Editing an antibody Fv against a GIY-YIG nuclease family protein

The target is a bacterial GIY-YIG nuclease family protein: MDSARKKELKNAYKSKPVTGGICCIRCSGNQRLLIKATEDIESLRNRFNFAMVTKTCPDPSMRDEWAKYGGESFSFEVLEEIRKGEDQTEKEFSDDINDLYTMWLEKCQQCDLR

The starting Fv, with VH and VL each numbered sequentially: VH: QVQLQESGPGLVAPSQSLSITCTVSGFSSSGDEMNWVRQPPGKGLEWLGMIRHRGRTVYNSALKSRLSISKDNSKSQVFLKMNSLHTDDTARYYCARSKLFVFHYWGQGTTLTVSS VL: DIVLTQSPASLSASVGETVTITCRASGNIDDWLAWYQQKQGKSPQLLVYSASNLADGVPSRFSGSGSGTQYSLKINSLQPEDFGSYYCQHDFNLPLTFGGGTKLEIK

The predicted pose of the binder on its target:
Amino acid sequence: MDSARKKELKNAYKSKPVTGGICCIRCSGNQRLLIKATEDIESLRNRFNFAMVTKTCPDPSMRDEWAKYGGESFSFEVLEEIRKGEDQTEKEFSDDINDLYTMWLEKCQQCDLR
Amino acid sequence: QVQLQESGPGLVAPSQSLSITCTVSGFSSSGDEMNWVRQPPGKGLEWLGMIRHRGRTVYNSALKSRLSISKDNSKSQVFLKMNSLHTDDTARYYCARSKLFVFHYWGQGTTLTVSS
Amino acid sequence: DIVLTQSPASLSASVGETVTITCRASGNIDDWLAWYQQKQGKSPQLLVYSASNLADGVPSRFSGSGSGTQYSLKINSLQPEDFGSYYCQHDFNLPLTFGGGTKLEIK
């Protein structure tokens, strides 16, 4: 691949930013936070919003909360954003997100142990 | 045992750049974050940003375009750089070490005055 | 961004009195709130984390409470060393933000 072609491909790639991160689904009825990692926050948000509009449980692990407290008790929140770097590989990006996920899980577990 | 000490230029003219160094002693863990926090005279605290053990940075969005945080592990130093200084950037600048985003250790702070 | 509103902005009290400082969050922060004390001319020091857990070495006359969007720091039987400024800080999400502070002065 020649230098001009490589530069052209790199410029096309730059026009498509991806923001991943750590999010949560909150149930206000029992104050549960379900921590979720994602490589695409907007995709995960759209799935949550669609679940709310269609009145379906946003995550199988929260079925009991859904049945008990109803959809009005559920919200989606972003805890931390991480943008994929220009030269970052998909694996490197996923690894960064997994590192953040582990930290956020530890933070939630520390609060539960109070 | 953890100690943090900031050093900086003291006085800088508007439109110029700031560079402050935080020298860290004591133990480091993979979960700890190094933060910069500023306090204008007689005012409250403002978080500027952090750098994690693995070098990833997060910045206060209001200042993101002017801030850069970096570190040199071999010298146990963390750096704050800020461009395009304004008189409103006059403040005491602290480095602080956090564990899971709670600030357990603070430096003494160093005062920056931005004035002609 | 989550905004923390502290009240009162300043407070005068005598040694031996009990005072309460409040911190209101613009959104639910799930008890992820810390309190710091800053004595005049000094760096902040952690008092409370996770809304109600006292940091090591903090006297038991300090206590934190609250949930959701409403939080308080209570100081029982004020001592001379308790005068200074107090700040709340949330750690629910990024960015981290502080309250505007409460200055506690001797009467």

Every structure and binding outcome here comes from prediction, and none has been measured.

Does binding get worse or better with a variant combining VH R52F, L100Y and F101W with VL N28E? Far worse, most likely. In the parent, VH Arg52 forms a salt bridge with target Glu80, VH Leu100 and Phe101 lie against the target helix bearing Met103 and Lys107, and VL Asn28 hydrogen-bonds to target Arg26. The variant cannot be placed reliably on the target, and no single edit can be blamed.

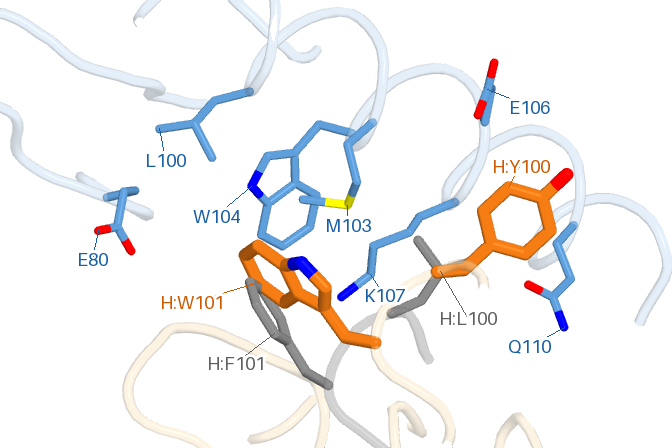
VH L100Y and F101W near target Met103, Trp104 and Lys107, with old side chains gray, new ones orange and target residues blue. Only one of the repeated predictions is pictured each time, with dashes for its possible hydrogen bonds; the text follows the consensus of the predictions, so the two can differ.

Does VL F92Y reduce affinity for the target? Yes, predicted affinity decreases. The CDR-L3 phenylalanine rests against target Arg26, Glu77 and Leu79. Tyrosine keeps the Leu79 contact and hydrogen-bonds to Arg26 and Glu77, but VL Asn28 loses part of its hold on Arg26, and VH Leu100 loses its backbone hydrogen bond to target Lys107. The new bonds apparently do not repay that disturbance.

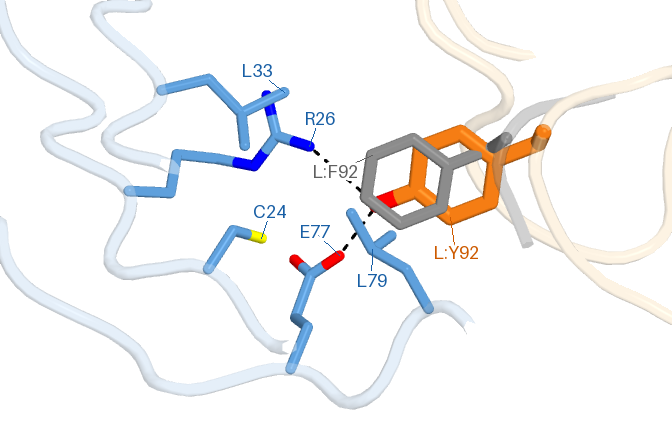
VL F92Y near target Arg26, Glu77 and Leu79.

If we make VL D31T, do we lose affinity? No, modelled affinity is about the same, and the parent stays. This CDR-L1 aspartate only grazes target Arg114, and threonine makes no lasting contact, so there seems little to lose.

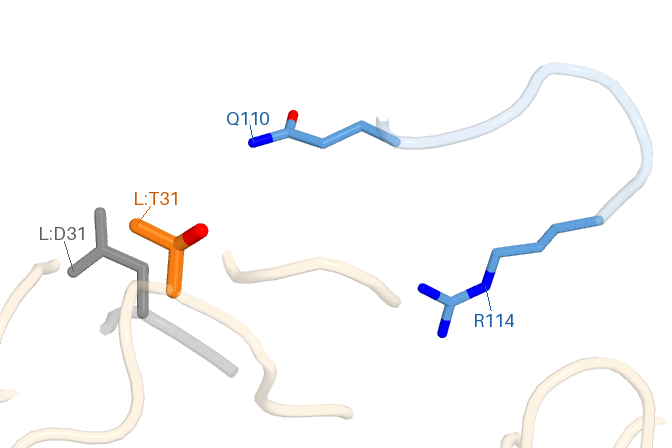
VL D31T near target Gln110 and Arg114.

Does binding rise after VL D31R? No, it is predicted to fall. Arginine merely brushes target Cys111. Although hydrogen bonds appear elsewhere, VL Asn28 loses its backbone bond to target Arg26, and VL Phe92 comes off target Glu77. Since threonine is tolerated, the likely trouble is added bulk or positive charge near target Arg114, rather than removal of the acid.

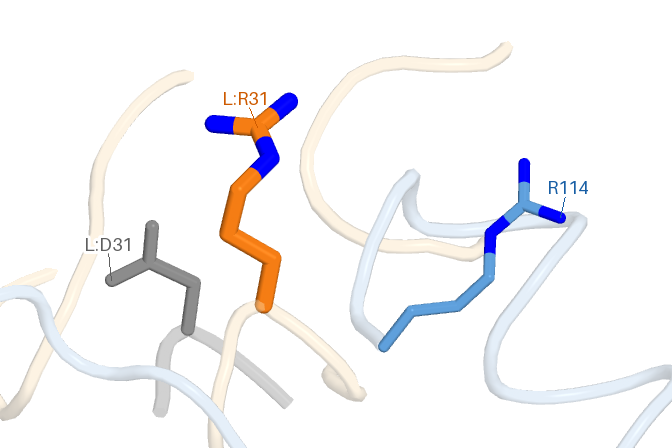
VL D31R near target Arg114.

Can you tell whether binding gets worse or better with VL D30W? Worse, the prediction says. Asp30 in CDR-L1 forms a salt bridge with target Arg26 and touches target Leu33. Tryptophan instead leans on target Arg26 and Gln31, while VL Asn28 loses its packing and backbone bond to Arg26. A large ring seems a poor substitute for a polar partner here.

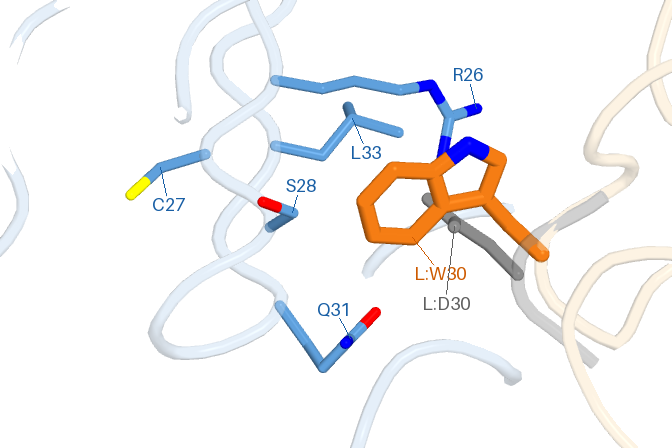
VL D30W near target Arg26, Gln31 and Leu33.

Does VL N28K reduce the binder's affinity? Yes, computed affinity drops. Asn28 in CDR-L1 lies against target Arg26 and hydrogen-bonds to it through both backbone and side chain, whereas lysine hardly reaches it. An amide can accept a hydrogen bond from arginine, but a positively charged amine cannot and is probably repelled.

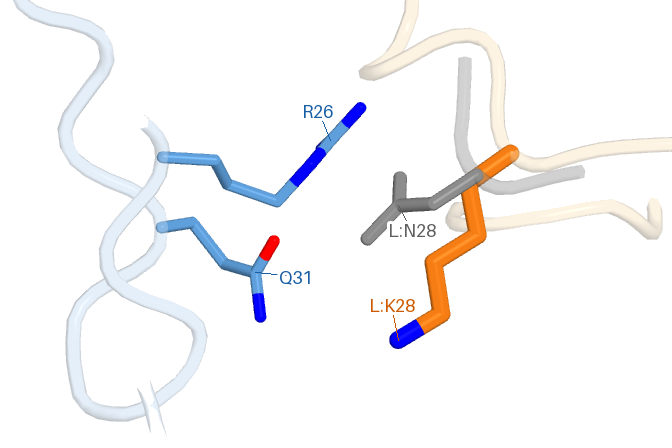
VL N28K near target Arg26 and Gln31.

If we make VL D30S, do we lose affinity? No, we are predicted to gain it, and this variant becomes the parent. The salt bridge to target Arg26 gives way to a hydrogen bond, the contact with target Leu33 goes, and VL Asn28 gains a bond to target Gln31. That last bond also appears with both VL Asp31 edits, so it is unlikely to explain the gain alone. Serine may simply engage Arg26 with less crowding and no charge to strip of water.

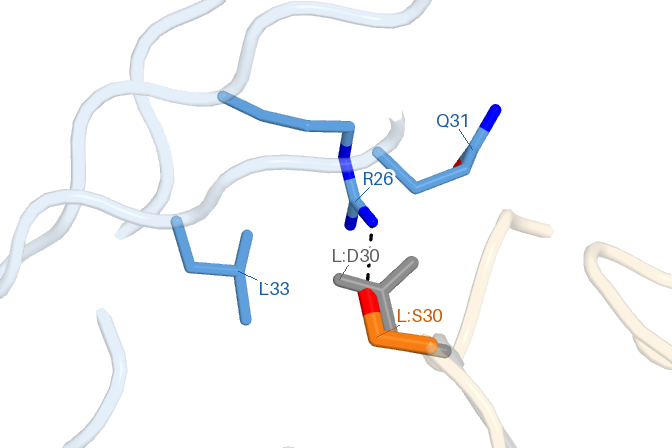
VL D30S near target Arg26, Gln31 and Leu33.

Does binding rise after VL F92L? No, modelled binding falls steeply. Leucine still meets target Leu79 but gives up the contacts with target Arg26 and Glu77, and a new hydrogen bond from VH Arg56 to the backbone of target Arg83 does not compensate. Together with the tyrosine result, this suggests that these target strands suit a broad, flat ring without a hydroxyl.

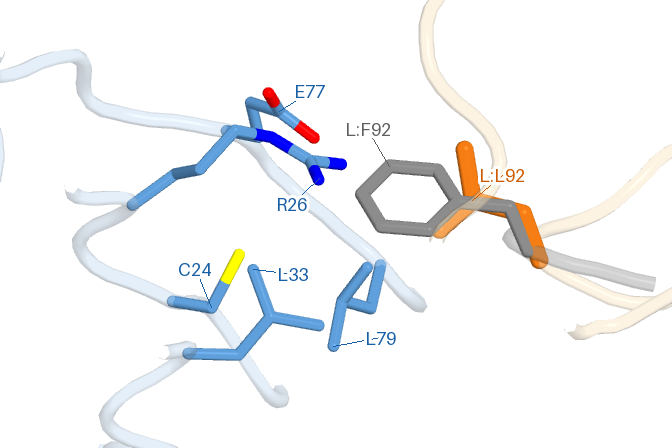
VL F92L near target Arg26, Glu77 and Leu79.

Is binding worse or better with the VH L100I variant? Most likely neither, so the parent is unchanged. Both isomers at this CDR-H3 position lie against target Glu106 and Lys107. The backbone hydrogen bond to Lys107 disappears, but VH Arg52 gains contact with target Met103 and VL Asn93 bonds to the backbone of target Val78, which may even things out.

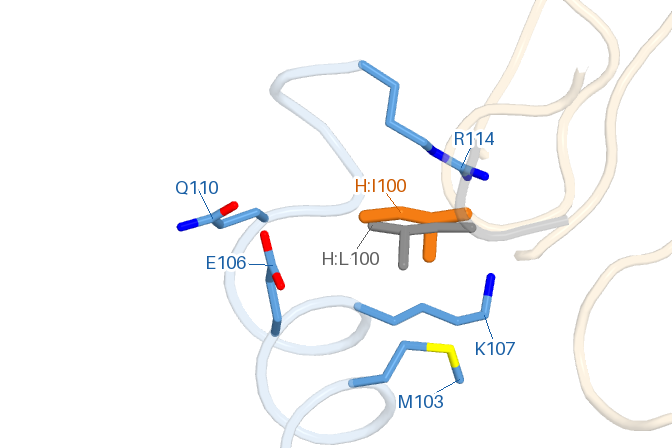
VH L100I near target Met103, Glu106 and Lys107.

Does VL N53Q reduce affinity? No, predicted affinity seems steady, and the edit is not kept. Asn53 in CDR-L2 scarcely reaches target Arg114, while the longer glutamine settles against it. That arginine ends the target chain and may be too mobile for such a contact to be worth much.

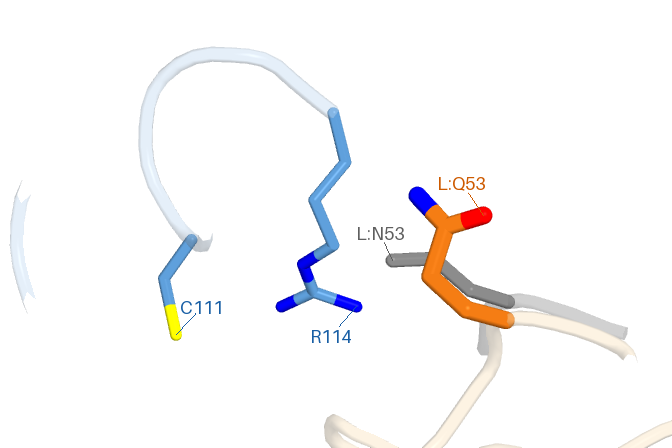
VL N53Q near target Cys111 and Arg114.

If we make VL S30I, do we lose affinity? Yes, computed affinity falls. Isoleucine touches target Gln31 and Leu33 but has no hydroxyl to keep serine's hydrogen bond to target Arg26. As with tryptophan, extra packing does not appear to replace the polar link.

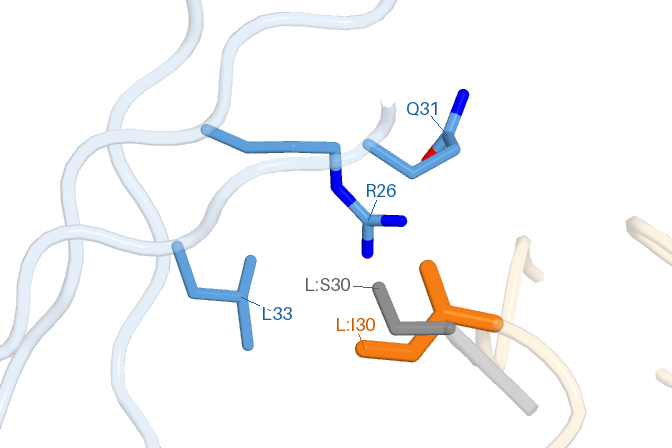
VL S30I near target Arg26, Gln31 and Leu33.

Does binding rise after VL N53K? No, it is expected to stay flat, and the parent keeps asparagine. Lysine trades a glancing contact with target Arg114 for a hydrogen bond to the backbone of target Gln110. At the edge of the interface, that bond probably offers little over bonding to water.

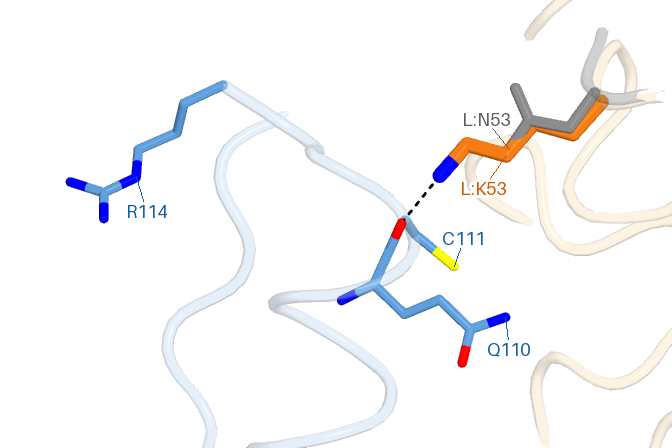
VL N53K near target Gln110, Cys111 and Arg114.

Can you tell whether VH R52F makes binding worse or better? Worse, by prediction. Arg52 in CDR-H2 pairs with target Glu80 and rests on target Leu100, while phenylalanine contacts target Met103 instead. VH Arg56 takes over the Glu80 salt bridge but abandons its own with target Asp96. This acidic patch seems to need positive charge at both VH positions.

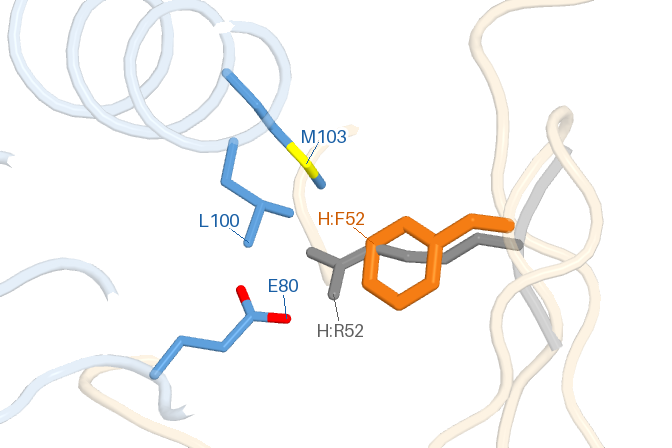
VH R52F near target Glu80, Leu100 and Met103.

Does VL N93S reduce affinity for the target? No, modelled affinity increases, and the edit joins VL D30S in the parent. Asparagine and serine at this CDR-L3 position both sit against target Leu79, so the local contacts do not explain the gain. Elsewhere, VL Ser50 acquires a hydrogen bond to target Arg114, perhaps because the Fv seats a little differently.

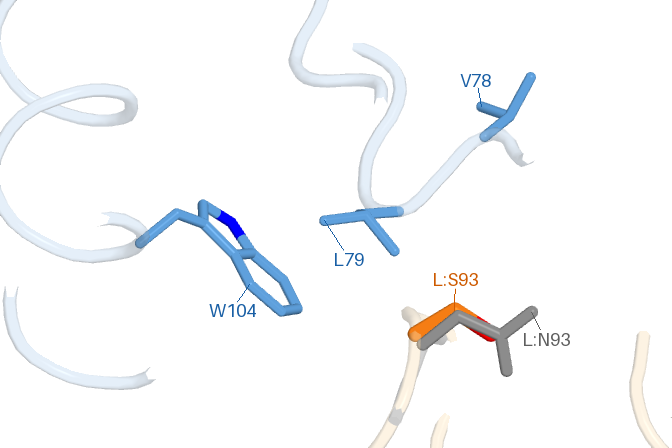
VL N93S near target Val78, Leu79 and Trp104.

If we make VH G31N, do we lose affinity? No, predicted affinity is kept, though without a gain the parent stays as it is. Neither glycine nor asparagine at this CDR-H1 position holds a contact with the target, which fits the neutral result.

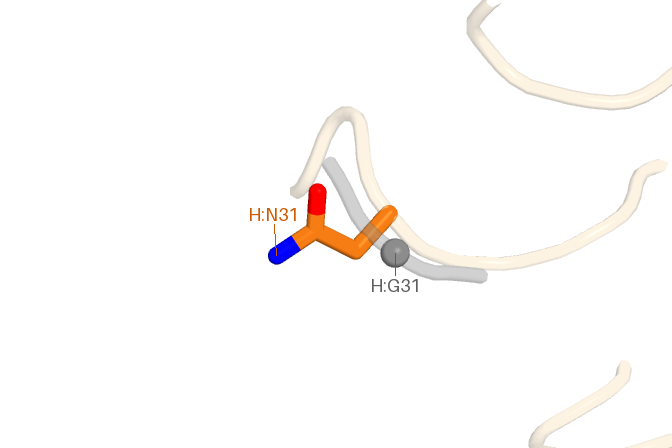
VH G31N, with no target residue near enough to draw.

Does binding rise after combining VH H53S, V58T and L100S with VL S30L? No, it is predicted to fall sharply. In the parent's CDR-H2, VH His53 makes no stable contact and VH Val58 just skims target Glu80. By contrast, VH Leu100 lies on target Lys107 and VL Ser30 bonds to target Arg26, making those edits the likelier causes, particularly given VL S30I. The variant has no trustworthy bound structure, however, and the effects cannot be separated.

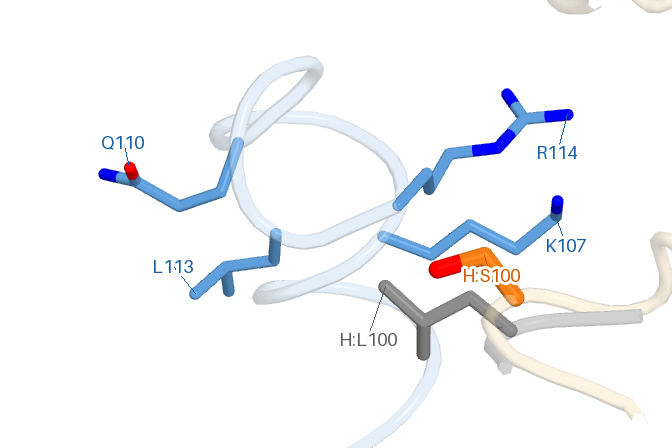
VH L100S laid onto the parent's pose, near target Lys107, Gln110, Leu113 and Arg114.

Does binding get worse or better with VH G31N, R54K and K99H together with VL W32F? Better, most likely, and all four edits pass into the parent. VH Asn31 now hydrogen-bonds to target Glu106, and VH Lys54 in CDR-H2 preserves arginine's salt bridge with target Asp99. VH His99 in CDR-H3 brushes target Gln110, where lysine has no lasting contact. In CDR-L1, VL Trp32 covers target Leu33, Trp104, Lys107 and Cys108, whereas the smaller phenylalanine meets Lys107 and Cys111. No single edit can take the credit. Since VH G31N alone is neutral and makes no steady contact, its new bond appears to depend on the accompanying edits.

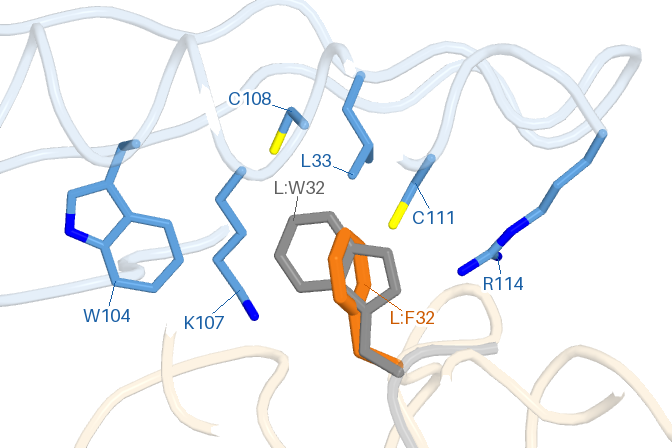
VL W32F near target Leu33, Trp104, Lys107, Cys108 and Cys111.

Does VH R52K reduce the binder's affinity? No, computed affinity seems steady, and arginine stays. Lysine preserves the salt bridge with target Glu80, although VH Arg56 slips off target Leu100. Set beside the phenylalanine result, this suggests that positive charge matters more here than the shape of the group carrying it.

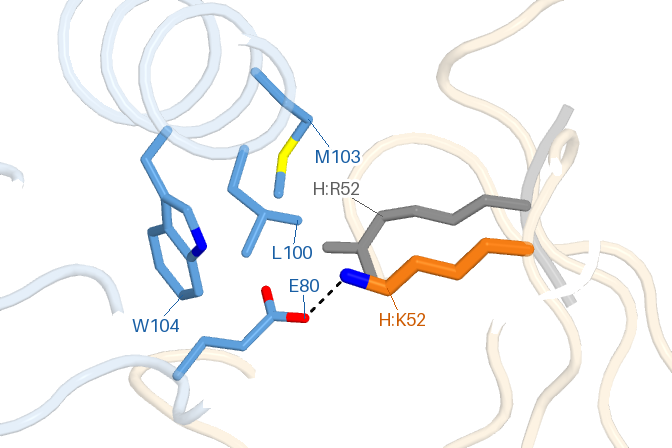
VH R52K near target Glu80, Leu100 and Met103.

The best design carries VH G31N, R54K and K99H with VL D30S, W32F and N93S, and is predicted to bind far better than the starting Fv: VH: QVQLQESGPGLVAPSQSLSITCTVSGFSSSNDEMNWVRQPPGKGLEWLGMIRHKGRTVYNSALKSRLSISKDNSKSQVFLKMNSLHTDDTARYYCARSHLFVFHYWGQGTTLTVSS VL: DIVLTQSPASLSASVGETVTITCRASGNISDFLAWYQQKQGKSPQLLVYSASNLADGVPSRFSGSGSGTQYSLKINSLQPEDFGSYYCQHDFSLPLTFGGGTKLEIK

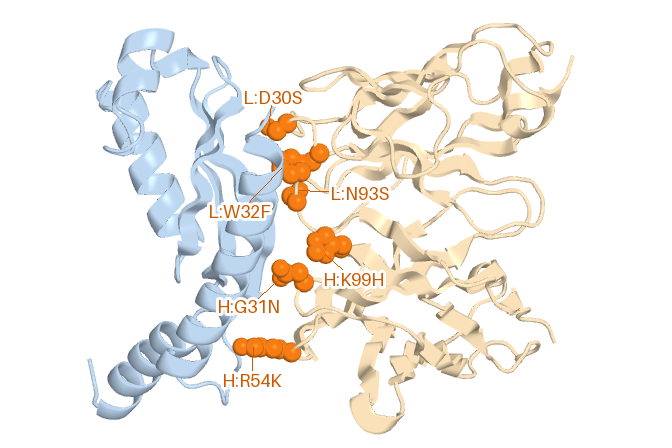
The whole final complex, with the target pale blue, the binder pale orange and side chains that differ from the start as orange spheres.

Along the target's strands, the predictions favor compact, neutral hydrogen-bonding partners for target Arg26, namely asparagine at VL 28 and serine at VL 30. They also favor phenylalanine at VL 92, spanning target Arg26, Glu77 and Leu79, and serine at VL 93, beside the backbone bond between VL Leu94 and target Leu79.

For target Glu80, Asp99 and Asp96, the favored design offers positive side chains at VH 52, 54 and 56 respectively, with either arginine or lysine making the bridge at 52 and 54. It surrounds target Lys107 with an aliphatic residue at VH 100, aromatic rings at VH 101 and VL 32, and an acid at VL 91. VH Asn31 bonds to target Glu106, and VL Asp31 now pairs with target Arg114. The roles of VH 56, VH 101 and VL 91 are inferred from contacts, as none is edited alone.

The predictions argue against bulky hydrophobic residues at VL 30, positive charge at VL 28 or 31, leucine or tyrosine at VL 92, and loss of the charge at VH 52, while extra contacts from VL 53 bring no evident benefit.